Mutating a minibinder against a Silurus CARD domain-containing protein

The target is a CARD domain-containing protein from Silurus.

Target sequence: MAAEQLSKVRLCLIESVNVAALNDLIDCLRAIDPPVLSNREANQIQQGHQVTEDKTGLLVDMVSKKGNNASTHLFDILKLRHRDIFQGLPLDQAVDRNSYEHMDTNQYNYR

Starting minibinder: MSLADEVLLAAELVEEAKRNGNLDLLRSRFRLFRYIRGRFFAYRRNPRGLSPAELRAEDETFAYSQERYERAREWYRRNQ

Here is the predicted structure of the unmutated complex.
């Protein structure tokens, strides 16, 4: 689910992530234990392309392929540190931000 | 939005994973909280542009966030 949602928002991320945000995402994904990105993978993203859009696309592809937990980490980092980017993403309401966040915003509707 | 507010949001994400019973996500969010907390500590070694009152407000937010995180960590240890 999270990996599928990440793939669906690939173009949105390419359009909204600047070089500073990209570097912050990579740094966070390397620093989490266990790391989502290895040093080799981070280098591939940053050294294999000239433009931020291509680097962002590769980041999204690599994280999405690693599965739902890795993809959830990327969304959590966006939510915490890049809220303007996160709020612009066309995400499904039920799954990608964990269903709690969807349900909690409407407390009167909580059974 | 301040770094203390980011620590608070990270604590809320920890609590969400606990409430949902998602233990894999909970462990991951413990690590995320500690990472964000580390960034807050680094910032507070040389803070810029904040009054003493603003720094106290951030400290209160941080203390609240840390307490919530520690409760979730203690719960997790007891339920392993």
């Amino acid at each position: 689910m999270a990996a599928e949602q990440l793939s669906k928002v690939r173009l949105c991320l390419i359009e909204s992530v600047n070089v500073a945000a990209l570097n912050d995402l990579i740094d966070c994904l390397r620093a989490i234990d266990p790391p989502v990105l290895s040093n080799r993978e981070a280098n591939q993203i940053q050294q294999g392309h000239q433009v931020t859009e291509d680097k962002t696309g590769l980041l999204v592809d690599m994280v999405s392929k690693k599965g739902n937990n890795a993809s959830t980490h990327l969304f959590d980092i966006l939510k915490l540190r890049h809220r303007d980017i996160f709020q612009g993403l066309p995400l499904d309401q039920a799954v990608d931000r964990n269903s709690y966040e969807h349900m909690d915003t409407n407390q009167y509707n909580y059974r | 939005m301040s770094l203390a507010d980011e620590v608070l949001l990270a604590a809320e994400l920890v609590e969400e994973a606990k409430r949902n019973g998602n233990l894999d996500l909970l462990r991951s969010r413990f690590r995320l909280f500690r990472y964000i907390r580390g960034r807050f500590f680094a910032y507070r070694r040389n803070p810029r542009g904040l009054s003493p009152a603003e720094l106290r407000a951030e400290d209160e937010t941080f203390a609240y966030s840390q307490e919530r995180y520690e409760r979730a960590r203690e719960w997790y240890r007891r339920n392993q």

Nothing here rests on measurement: every structure and outcome is a computed prediction.

1. E12D leaves predicted binding about the same. Neither glutamate nor the shorter aspartate keeps a steady hold on the target from this position in binder helix 1, although binder Ala10 loses its contact with target Leu80. The starting design remains the reference, the best design so far, on which each trial builds.

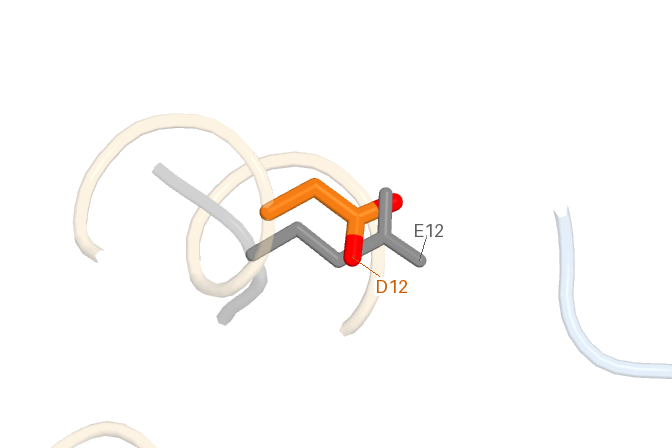
E12D, with no target residue near enough to draw; close-ups show old side chains in gray, new ones in orange and target residues in blue. The close-ups each come from a single predicted structure, whose polar contacts are dashed; the discussion ignores those that don't recur across predictions.

2. M1E+R29L+Y35F is predicted to weaken binding greatly. In the reference, binder Met1 grazes target Arg83, while on helix 2 Arg29 forms a salt bridge with target Asp76 and Tyr35 rests against target Cys28 and Ala31. The variant cannot be placed reliably and is dropped. Losing the salt bridge is a plausible cause, but the three effects cannot be separated.

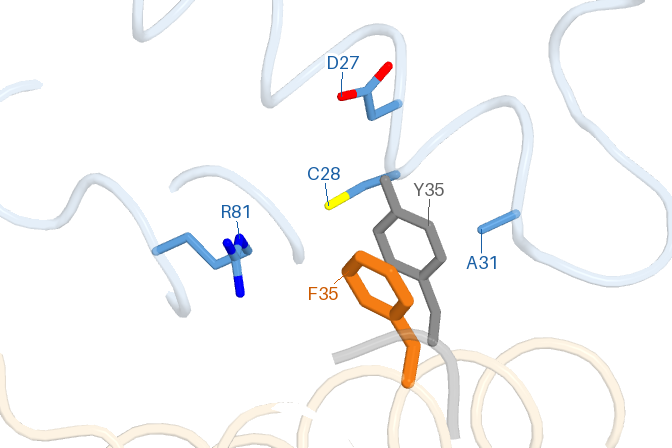
Y35F beside target Asp27, Cys28, Ala31 and Arg81.

3. R71E ranks about level with the reference and is not kept. The binder shifts on the target, but this helix 3 position makes no lasting contact with either charge.

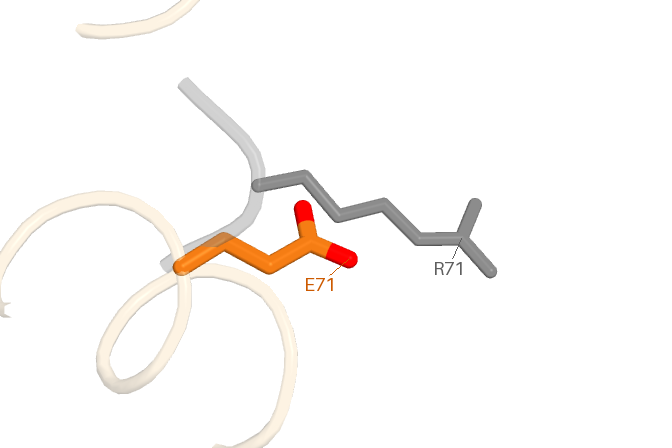
R71E, with no target residue within drawing range.

4. With L9W+E16L+R39Y, the modelled interaction gets much weaker. Beforehand, binder Leu9 lies against target Leu80, Glu16 brushes target Asn98, and Arg39 pairs with target Asp24 while lying against target Arg81. Afterwards no convincing complex emerges, so the reference stays. Tryptophan may be too bulky, and tyrosine cannot form the salt bridge.

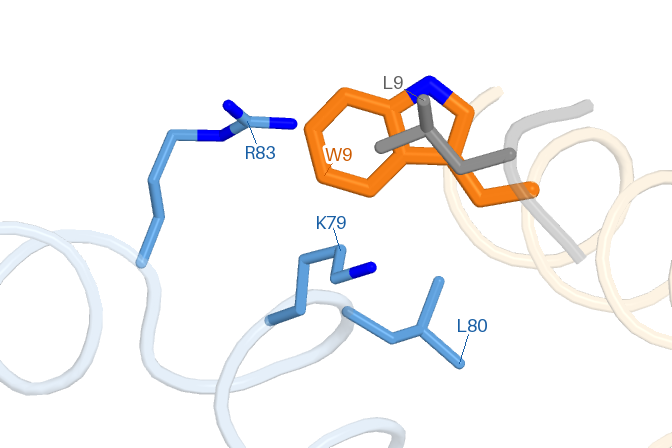
L9W near target Lys79, Leu80 and Arg83.

5. E6F+E16W+R31F ranks far worse and is discarded. Aromatic rings replace three charged binder residues: Glu6, salt-bridged to target Arg81; Glu16, skimming target Asn98; and Arg31, lying against target Asp33. The variant has no dependable placement, perhaps because large rings suit these polar partners poorly.

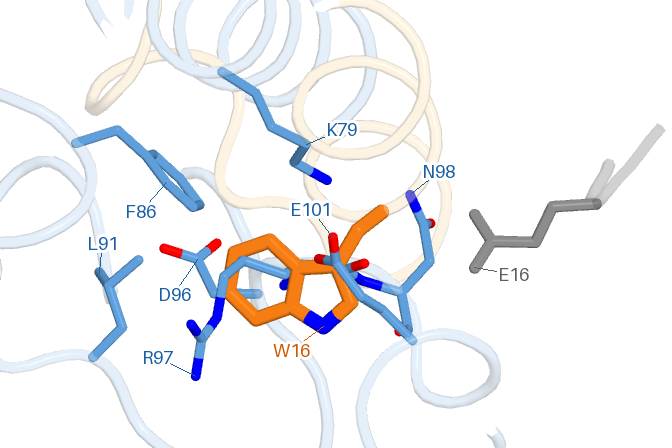
E16W amid target residues including Lys79, Asp96 and Asn98.

6. M1S+E15R+R71E is predicted to improve binding and becomes the reference. The binder's first residue trades a faint contact with target Arg83 for one with Leu80, while positions 15 (helix 1) and 71 still have no steady partner. Elsewhere, binder Tyr64 now meets target Tyr110. R71E alone is neutral in trial 3, but no single mutation can be credited here.

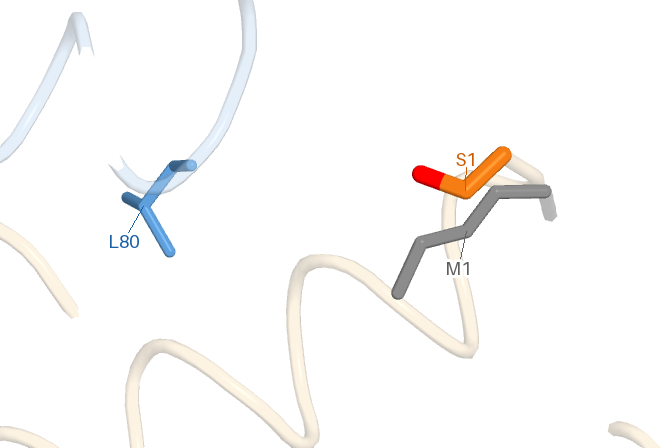
M1S next to target Leu80.

7. L13K is predicted to impair binding severely and is rejected. Binder Leu13, on helix 1, sits against target Asp76 and Leu80; with lysine, the bound arrangement becomes uncertain. Although lysine could in principle pair with aspartate, this site appears to favor nonpolar packing.

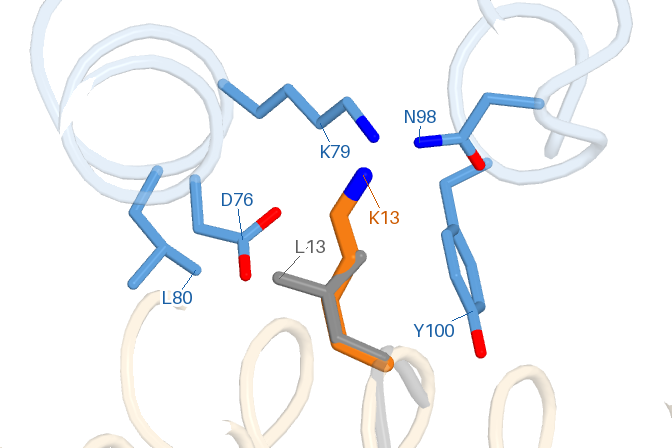
L13K with target Asp76, Lys79 and Leu80.

8. T61A ranks worse, so threonine stays. Neither side chain at this helix 3 position holds the target steadily. The binder does move, bringing its Ser28 against target His73 and parting its Tyr64 from target Tyr110, which suggests an indirect effect.

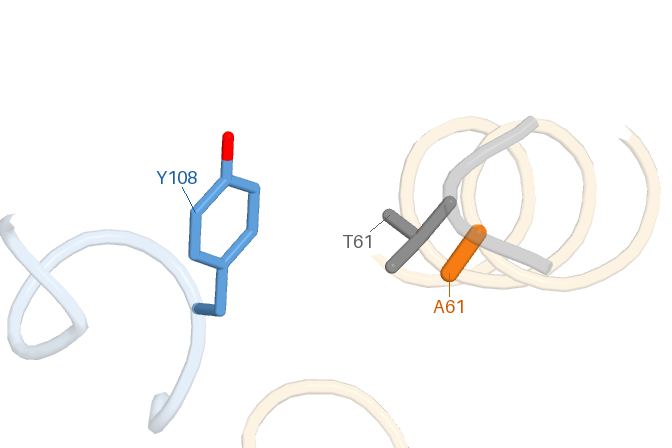
T61A near target Tyr108.

9. R15H makes no clear difference to predicted binding, and Arg15 is retained. Neither residue has a consistent target contact. Binder Tyr64 again separates from target Tyr110, so that contact alone is unlikely to explain trials 6 and 8.

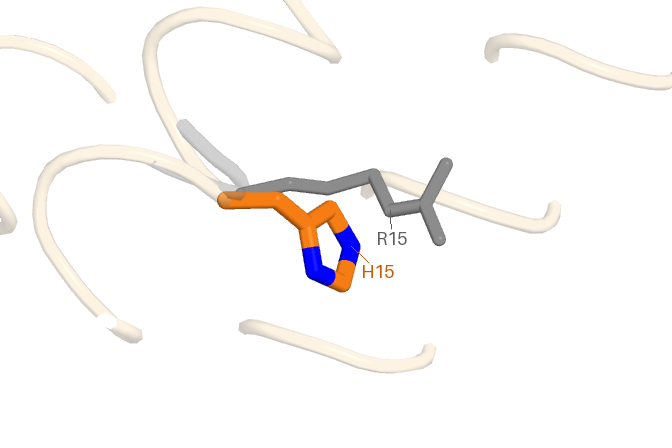
R15H, with no target residue close enough to show.

10. L13V makes the modelled interaction far weaker and is set aside. Leucine's packing against target Asp76 and Leu80 gives way to an unresolved placement. Valine is nonpolar but shorter and less suited to helices. Together with L13K, this suggests that leucine's shape matters as well as its hydrophobicity.

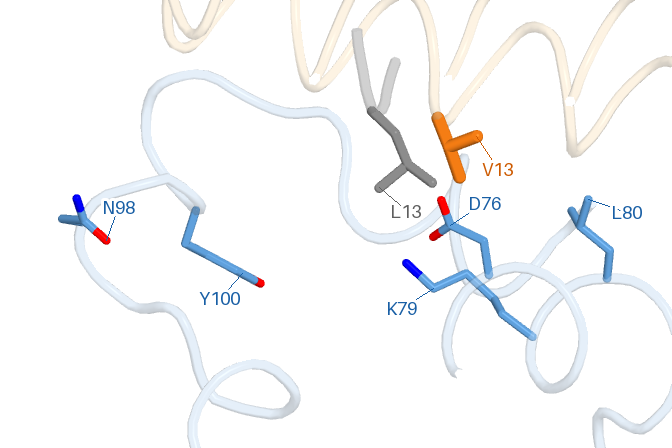
L13V with target Asp76, Lys79 and Leu80.

11. E12P is predicted to diminish binding sharply and is not adopted. In the current reference, binder Glu12 leans on target Met103; the variant yields no trustworthy complex. Since aspartate is tolerated in trial 1, the likely problem is that proline, which lacks a backbone NH, disrupts helix 1.

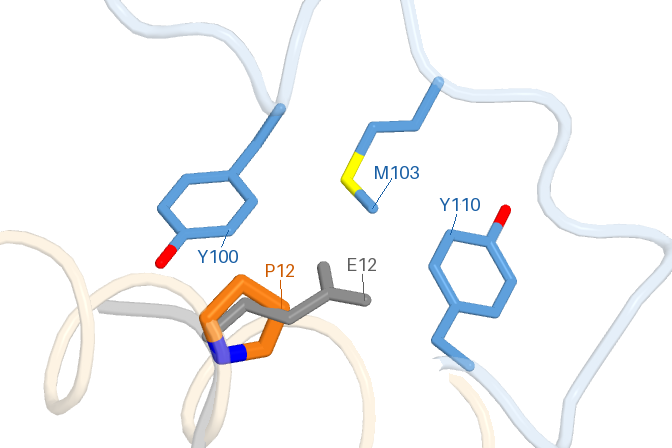
E12P near target Tyr100, Met103 and Tyr110.

12. L9Q is predicted to weaken binding, and the reference stands. On binder helix 1, leucine packs against target Leu80, whereas glutamine only grazes Leu80 and Arg83. A polar amide is probably a poorer match for that nonpolar side chain.

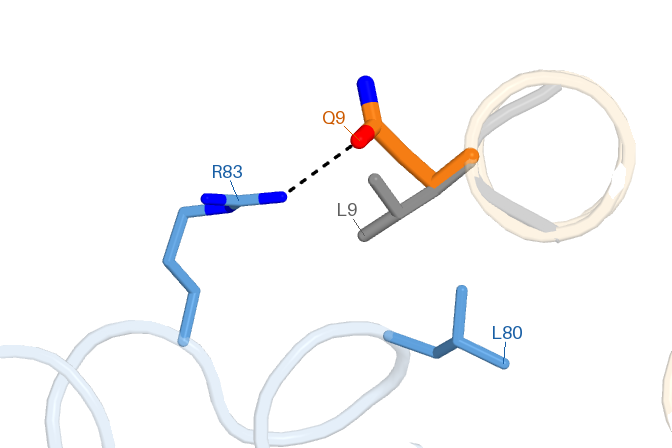
L9Q beside target Leu80 and Arg83.

13. With S28T, the modelled interaction gets stronger. Serine on binder helix 2 only brushes target Asn69 and His73, but threonine hydrogen-bonds to Asn69 and nestles against Thr72 and His73. Its extra methyl group plausibly fills space and orients the hydroxyl. Binder Arg34 also gains a hydrogen bond to the backbone of target Asp33, while binder Tyr64 leaves target Tyr110. This variant becomes the reference.

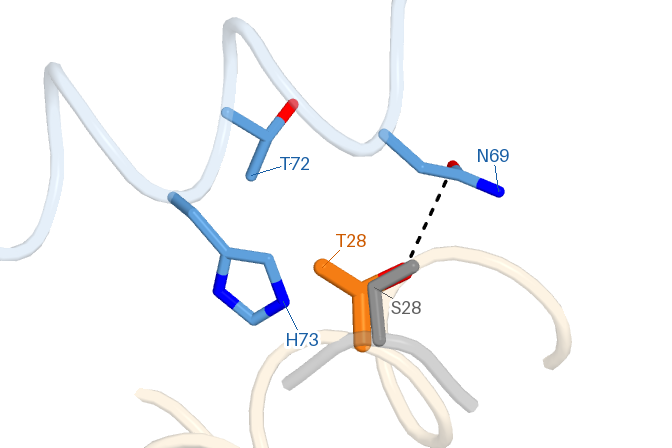
S28T with target Asn69, Thr72 and His73.

14. E6Y+L13R+R29E ranks much worse and is dropped. In the reference, binder Glu6 and Arg29 form salt bridges with target Arg81 and Asp76, respectively, and binder Leu13 covers target Asp76, Lys79 and Leu80. No reliable arrangement is found for the variant. Removing both bridges, setting an acid beside Asp76 and adding charge at a packing site could each contribute.

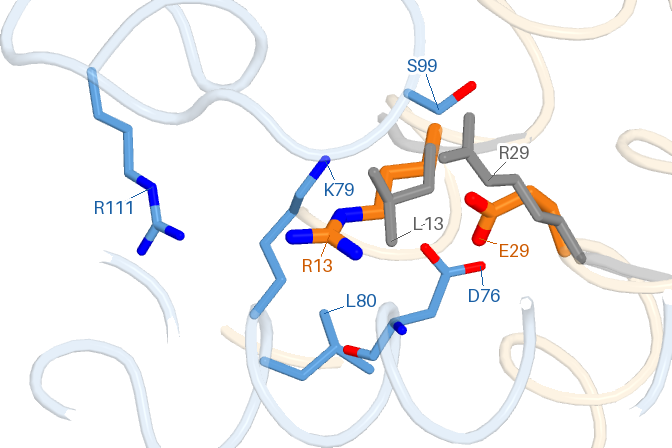
L13R+R29E near target Asp76, Lys79 and Leu80.

15. L8R+L9M+E16L is predicted to impair binding greatly, leaving the reference in place. Before these helix 1 mutations, binder Leu8 and Leu9 both touch target Tyr108, Leu9 also meets target Lys79 and Leu80, and Glu16 skims target Asn98. The variant's position is too uncertain to assign contacts. Disturbed leucine packing would agree with trial 12, though no mutation is isolated.

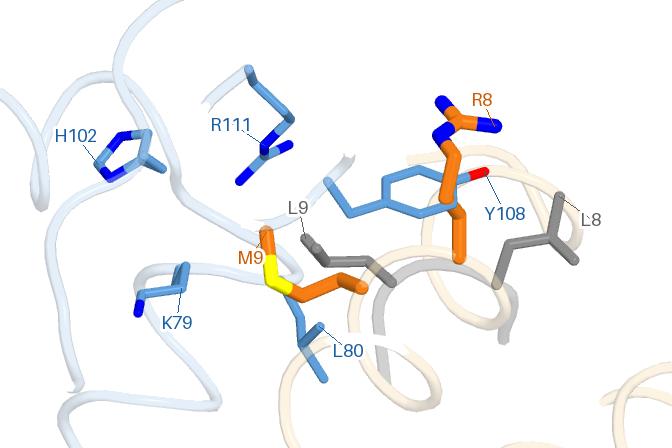
L8R+L9M near target Lys79, Leu80 and Tyr108.

16. R39Y weakens the modelled interaction markedly and is not kept. By now binder Arg39, on helix 2, lacks its salt bridge to target Asp24 and simply lies near the like-charged target Arg81. Even so, tyrosine leaves the binder without a well-defined placement, which these contacts do not explain. The same mutation may have contributed in trial 4.

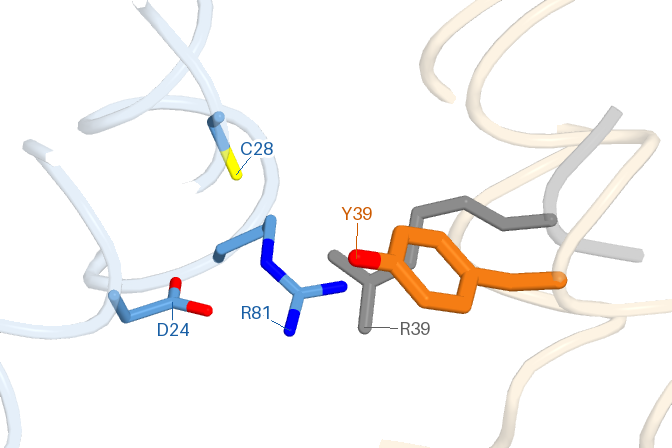
R39Y with target Asp24, Cys28 and Arg81.

17. R19E is predicted to boost binding greatly and becomes the reference. Neither residue at this helix 1 position steadily contacts the target. The binder shifts, losing the packing of its Arg31 and Leu32 against target Pro34 and Ile32, respectively, and the hydrogen bond from its Arg34 to target Asp33. The contacts do not account for the gain; longer-range electrostatics is one possibility.

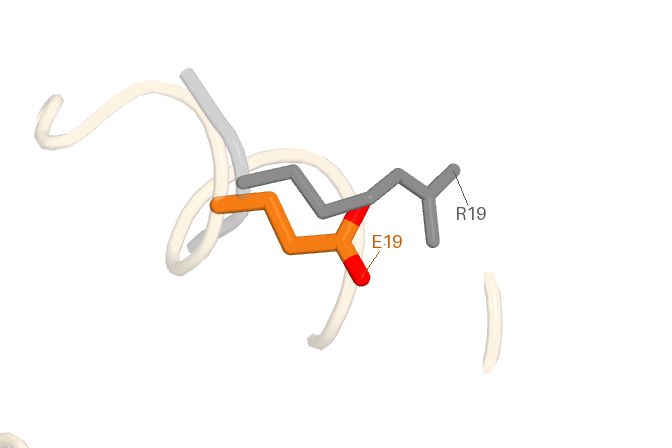
R19E, with no target residue near enough to appear.

The best design overall carries M1S+E15R+R19E+S28T+R71E. It ranks far better than the start, and its interface is predicted with confidence.

Final minibinder: SSLADEVLLAAELVREAKENGNLDLLRTRFRLFRYIRGRFFAYRRNPRGLSPAELRAEDETFAYSQERYEEAREWYRRNQ

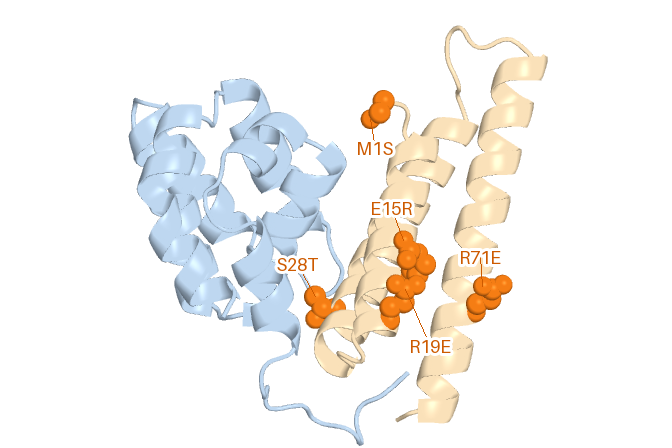
The final complex, with the target in pale blue, the binder in pale orange and side chains that differ from the start as orange spheres.

The predictions favor a binder that surrounds target Leu80 with nonpolar side chains from two helices: Leu9, Ala10, Leu13, Leu32 and Ile36. Single mutations support leucine at positions 9 and 13. Binder Tyr35 extends the packing to target Cys28, Ala31 and Ile32, and position 28 does better with threonine than serine, offering a hydrogen bond to target Asn69 and packing against Thr72 and His73.

Around this core, the models pair an acid at binder position 6 with target Arg81 and a base at 29 with target Asp76, although neither is tested alone. They also prefer arginine to tyrosine at binder position 39 and glutamate to arginine at 19, for reasons the contacts leave open. They argue against shortening or charging Leu13, making Leu9 polar, putting proline in the middle of helix 1, and combinations that remove the salt bridges of Glu6 or Arg29.